# Shaping a minibinder for a GIY-YIG nuclease

Our target is a GIY-YIG nuclease family protein from Eubacteriales.

Target sequence: MVRIRISENLILIKQEFTDKIIIDEDIENQPKGNRGIYGLFIIENDFKECAYIGKSEIISSRITNHLYKIIDGNHAVIKLNKAFLDKESKILCEFVEPVEYRFDNYYKDAQRLASRECYWIDKYQEINQCIEQVPEGRRPDKNWWNEQAKK

Starting binder: MTREEEREAFREIIQRYREENPDEPFDEDGAAKIIREFAGEIGVPLDEDDEGYFDVYLEVYDFILVFDFNLDDDELEQLFDMLMRFLKDVKEEQ

Predicted structure:
Amino acid sequence: MVRIRISENLILIKQEFTDKIIIDEDIENQPKGNRGIYGLFIIENDFKECAYIGKSEIISSRITNHLYKIIDGNHAVIKLNKAFLDKESKILCEFVEPVEYRFDNYYKDAQRLASRECYWIDKYQEINQCIEQVPEGRRPDKNWWNEQAKK
Amino acid sequence: MTREEEREAFREIIQRYREENPDEPFDEDGAAKIIREFAGEIGVPLDEDDEGYFDVYLEVYDFILVFDFNLDDDELEQLFDMLMRFLKDVKEEQ
Repeated sequence: MVRIRISENLILIKQEFTDKIIIDEDIENQPKGNRGIYGLFIIENDFKECAYIGKSEIISSRITNHLYKIIDGNHAVIKLNKAFLDKESKILCEFVEPVEYRFDNYYKDAQRLASRECYWIDKYQEINQCIEQVPEGRRPDKNWWNEQAKK
Repeated sequence: MTREEEREAFREIIQRYREENPDEPFDEDGAAKIIREFAGEIGVPLDEDDEGYFDVYLEVYDFILVFDFNLDDDELEQLFDMLMRFLKDVKEEQ
């Protein structure tokens, strides 16, 4: 990959909802790639609460779809829908940890990405945040990963 | 085929899917159909029942949805690079 282009959709959302939605510059500017762990946070009275942690090969498109669901009131994490409507709350989209390709094996890097997602979910759940998430999301069969790693 | 020819074939499959399914809401199953068709065309047939591919299907779904099937060269290249990394390792498994 030689170059990453910022999504026009994120720019339009940011412009329309400047008082409600804050997008981390690292999500907007992805010169090294848009792969890693992201978070959706609720900001109220200077307090930052983690509402959702996710992983993606292309965070900008993933965040764009999350934001459209939140704006429409149809996000699965009810807290995010409520925060968007609450005058005292803002939603922060944060690039939590880059997880760039490291191996000449897609599945090793996919396992690294999934492992970091679980780490961040566990970390926030230890302080009673991200409570609507289950860390064991759908992932490839263990035997499949073990076989790919031996290559 | 050259890498550029493969990338344009991928674009054509994406565009054709929209034309052939105008009344169907786009979802992850639609993205899986697009990926399986492309993979078959370049000689890397995918097992329709392999649940281990779901994260790749989700990434393609999100990206195509955001751009409403209308990817410029840079957008297509970003998605294509990820897809070809995946398919390279699928091929080596075969």

All structures here are modeled, and the effects on binding are estimates that no experiment has tested.

## The tyrosine pair and the charged patch

We begin with D89T, in the binder's fourth helix, and predicted recognition of the target improves. Like aspartate, threonine hydrogen-bonds to the backbone of target Tyr106 and rests against Tyr107. Binder Lys88 loses its salt bridge to target Asp104, so the gain may come from keeping the backbone bond without partly burying a charge. This mutant becomes the current lead.

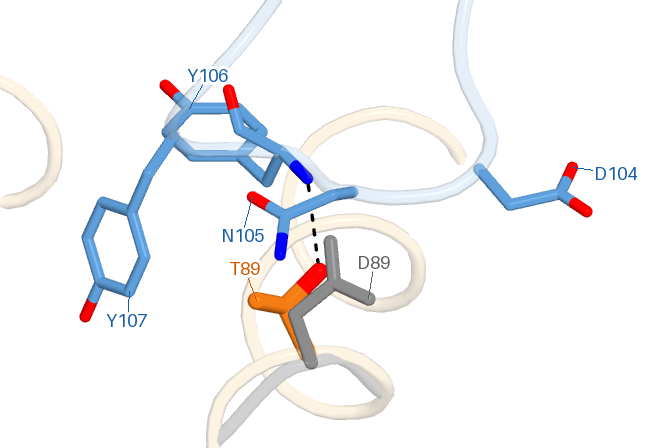
D89T near target Asn105, Tyr106 and Tyr107, with the old side chain in gray overlaid on the new pose, the new one in orange and the target in blue. Throughout, dashed lines are the polar contacts of just the one model drawn; the description keeps to bonds found in a majority of the models.

With D50V+E59I+D72K, we expect a far less stable complex. Binder Glu59 hydrogen-bonds to target Ser56 and the Glu57 backbone and pairs with Arg62; isoleucine merely touches Glu57. Binder Lys72 finds target Glu8 but brings a positive charge beside Arg5, Val50 has no steady partner, and the binder shifts. Losing the Glu59 network is a plausible cause, though we cannot separate the three changes.

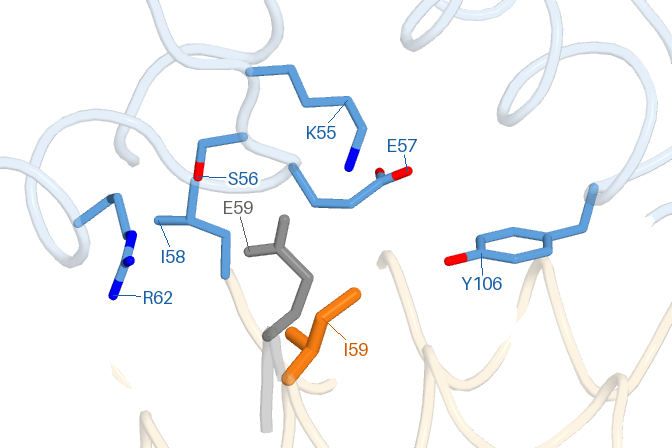
E59I beside target Ser56, Glu57 and Arg62.

The binder bearing D55Q is predicted to stick worse than the current lead. Its Asp55, in the third helix, forms a salt bridge with target Lys55, which neutral glutamine only grazes. The charge seems to matter.

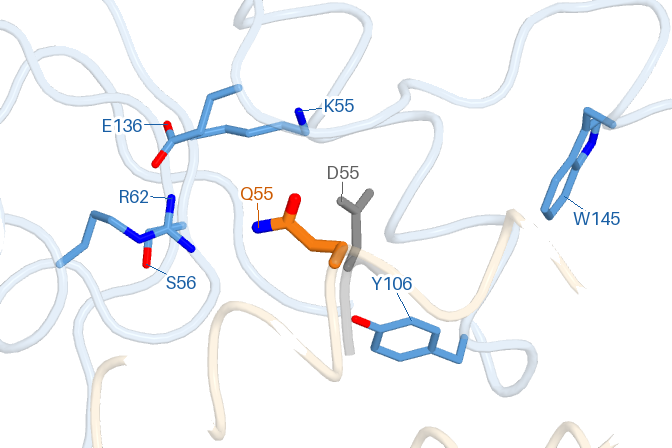
D55Q with target Lys55, Ser56, Arg62 and Tyr106.

## Around target Ser61 and Tyr107

In the F63S mutant, modeled recognition improves. Phenylalanine in the third helix leans on target Ile58, whereas serine hydrogen-bonds to target Ser61. The binder repositions, its Leu79 meeting target Ile58 and its Asp50 bonding to target Tyr107. Perhaps the smaller side chain lets the whole surface settle better. We keep it.

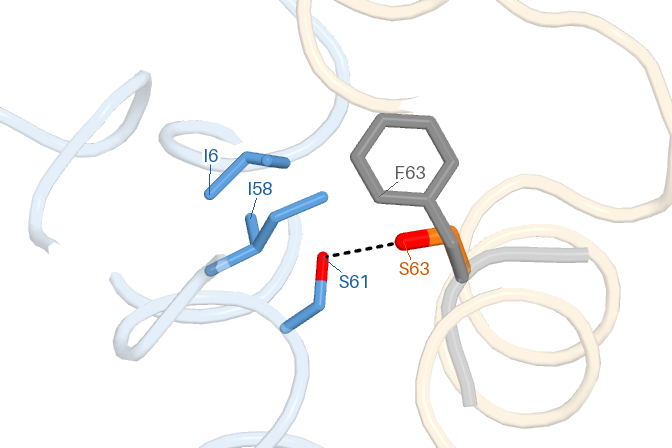
F63S among target Ile6, Ile58 and Ser61.

If the binder acquires V90L, the complex is expected to be about as stable as before. Either side chain only brushes target Tyr107 from the fourth helix, so the extra carbon apparently adds little. Valine stays.

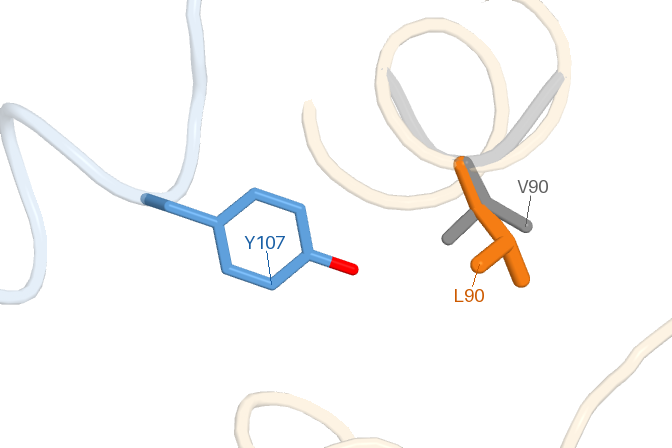
V90L near target Tyr107, with the old binder superimposed on the new pose.

With E93M, the binder is predicted to hold on better. Near the end of the fourth helix, glutamate bonds to target Asn105 and lies against Tyr107. Methionine keeps only the tyrosine contact, and binder Asp50 lets go of that tyrosine. A nonpolar chain may simply suit the aromatic ring better than a carboxylate does. We carry this change forward.

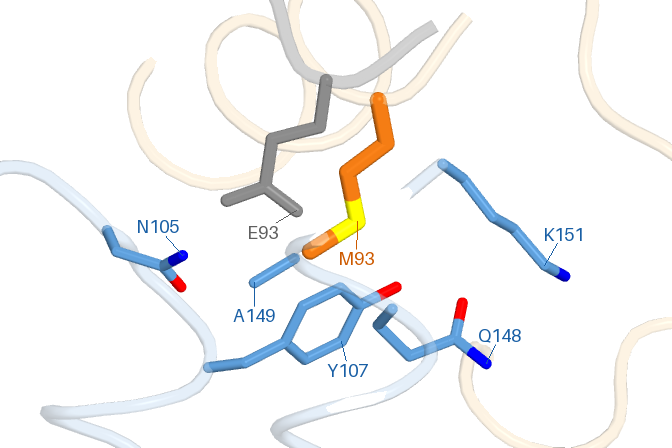
E93M with target Asn105, Tyr107, Gln148 and Lys151.

For G52V, computed recognition is poorer than in the current lead. Glycine in the third helix lightly touches target Tyr107, while valine finds no lasting partner. Binder Tyr53 now meets target Tyr106, Tyr107 and Ala110, but binder Val66 and Glu75 lose contact with target Ser61 and Arg5, respectively. That may be a poor exchange.

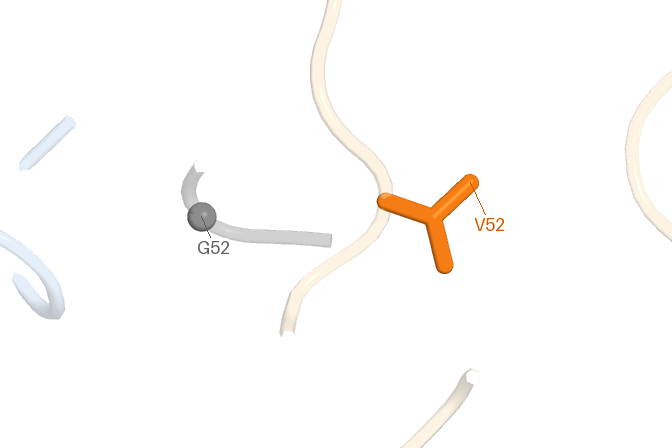
G52V with the old binder overlaid on the new pose and no target residue near enough to draw.

## Around target Arg5

Give the binder Q78E, and the modeled complex is about equally stable. In the fourth helix, glutamate preserves glutamine's contact with target Ile58, adding a salt bridge to Arg5 and a hydrogen bond to Asn34. However, binder Phe67 leaves target Ile6 and binder Glu75 leaves target Arg5, possibly canceling the gains. We retain glutamine.

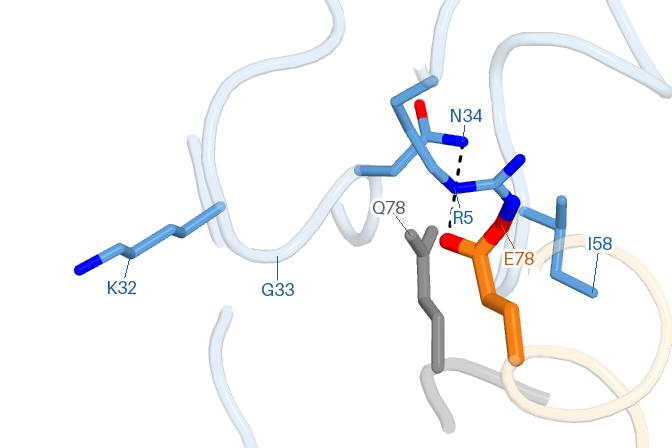
Q78E with target Arg5, Asn34 and Ile58.

The binder carrying D72Y is predicted to grip less well. This loop aspartate sits at the fringe of target Arg5; tyrosine lies against the arginine, while binder Glu75 loses its contact there. A negative charge may be more useful here than added bulk.

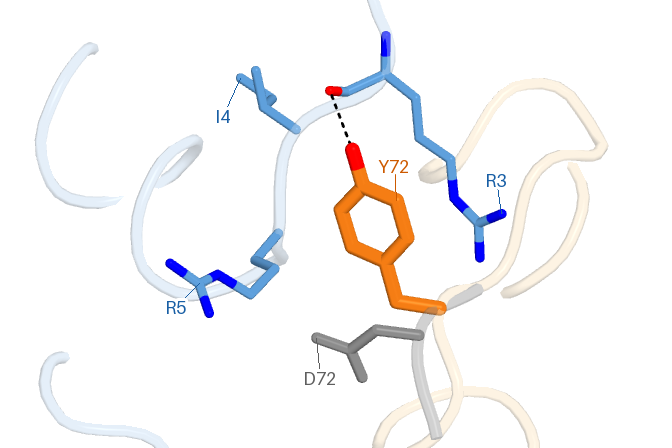
D72Y beside target Arg3, Ile4 and Arg5.

## The start of the binder's third helix

In the E51P mutant, predicted recognition roughly equals that of the current lead. Glutamate has no consistent partner here, while proline, often tolerated where a helix begins, meets target Trp144. Binder Asp50 regains target Tyr107, though binder Glu75 loses target Arg5. The new contacts bring no clear advantage, so glutamate stays.

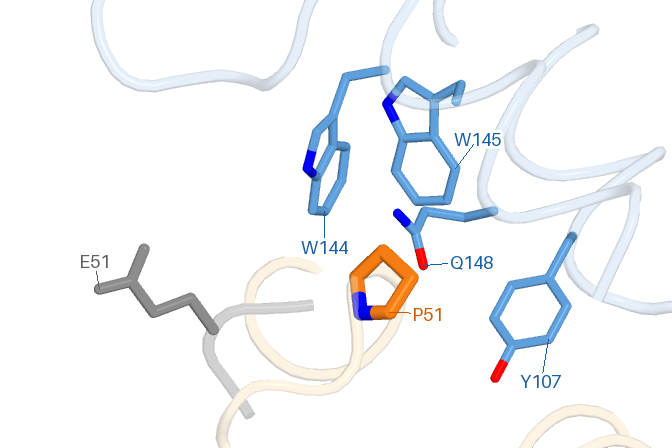
E51P near target Tyr107, Trp144 and Trp145, with the old binder overlaid on the new pose.

Assuming the binder acquires D55N, we expect a less stable complex. Asparagine is nearly aspartate's shape, yet the salt bridge to target Lys55 disappears and nothing takes its place. Both neutral amides thus point to the importance of the charge.

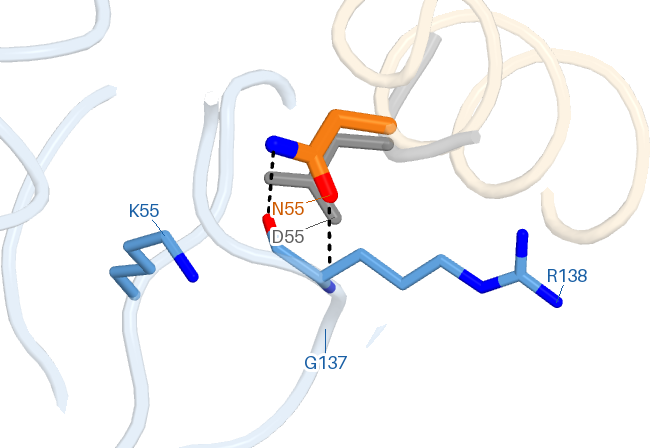
D55N with target Lys55, Gly137 and Arg138.

The binder bearing G52V+F54K+D74A is predicted to stick better, and becomes the current lead. Where glycine only grazes target Tyr107, binder Val52 now nestles among target Tyr106, Tyr107, Ala110 and Trp145, and binder Asp50 bonds to Tyr107 again. Binder Lys54 gives up phenylalanine's faint touch on target Gly137, and position 74, in the fourth helix, has no steady partner before or after.

Recall that G52V alone fares worse. Its companions may help valine reach this hydrophobic patch, but the contacts do not show how, so the credit goes to the combination.

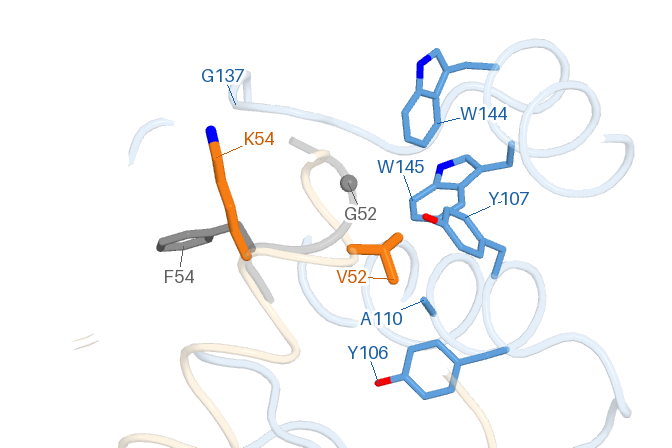
G52V+F54K with target Tyr106, Tyr107, Ala110, Gly137 and Trp145.

## The flanks of the interface

With F67N, computed recognition is about unchanged. Phenylalanine, late in the third helix, covers target Arg5 and Ile6, and asparagine holds neither. Binder Val66 trades target Ile6 for Asn65. The aromatic contact looks dispensable, but we keep phenylalanine.

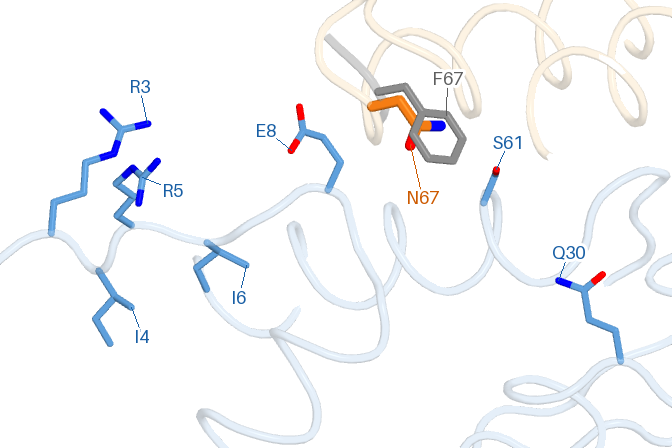
F67N near target Arg5, Ile6 and Ser61.

If we introduce R85K, the predicted stability of the complex stays much the same. Both long, positive side chains reach from the fourth helix to target Tyr101, suggesting that either will serve. Arginine remains.

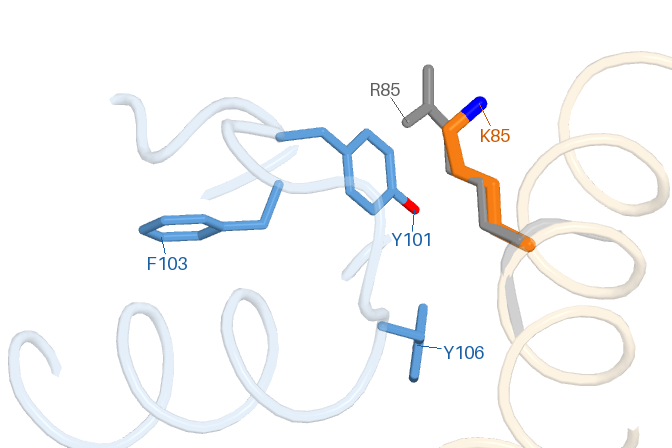
R85K with target Tyr101, Phe103 and Tyr106.

The binder with E8A+F69G+Q78E is predicted to stick far worse than the current lead. Its positions 8, in the first helix, and 69, in a loop, make no steady target contact in either version. Binder Glu78 keeps target Ile58 but lacks glutamine's bond to Gln30, and binder Val66 and Phe67 lose their packing around target Arg5 and Ile6. Since Q78E alone is roughly neutral in an earlier lead, glycine may be loosening the binder's loop, but this mutant cannot establish that.

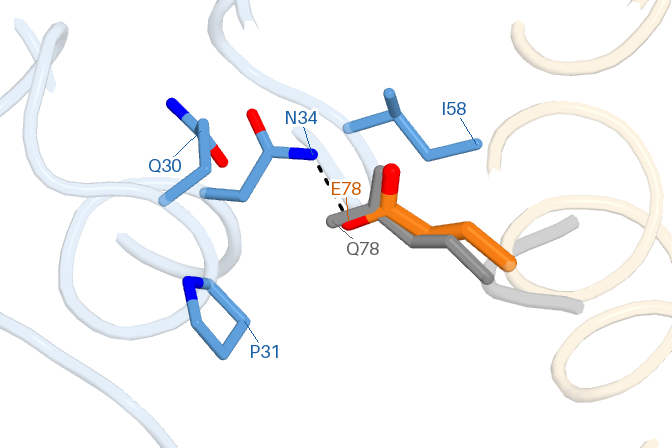
Q78E with target Gln30, Pro31, Asn34 and Ile58.

## The whole interface

Our best design carries G52V+F54K+F63S+D74A+D89T+E93M. It is predicted to bind far better than the starting binder, through a confidently modeled interface.

Final sequence: MTREEEREAFREIIQRYREENPDEPFDEDGAAKIIREFAGEIGVPLDEDDEVYKDVYLEVYDSILVFDFNLDDAELEQLFDMLMRFLKTVKEMQ

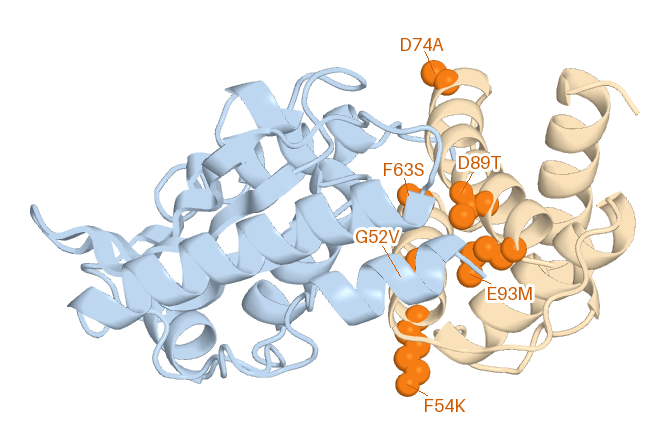
The final complex, with the target in pale blue, the binder in pale orange and side chains that differ from the start as orange spheres.

So what does this target want? The predictions favor an acidic face on the binder's third helix: Asp55 for target Lys55, Glu59 for target Ser56, Glu57 and Arg62, and Asp62 for target Arg62 and Asn65. Next to these, they prefer a small hydroxyl side chain at binder position 63, facing target Ser61.

Around target Tyr106 and Tyr107, they favor largely uncharged packing from the binder: threonine at 89 for the backbone bond, methionine at 93, and valine at 52 when accompanied by F54K+D74A. Binder Val56, Met82 and Phe86 complete that surface, though we never vary them. Positions 51, 67, 78, 85 and 90 each tolerate the single alternative tried.

The predictions argue against neutralizing binder Asp55, placing tyrosine at 72 or adding Val52 alone. With less certainty, because the changes come in groups, they also discourage a hydrophobic residue at 59, a positive charge at 72 and glycine at 69.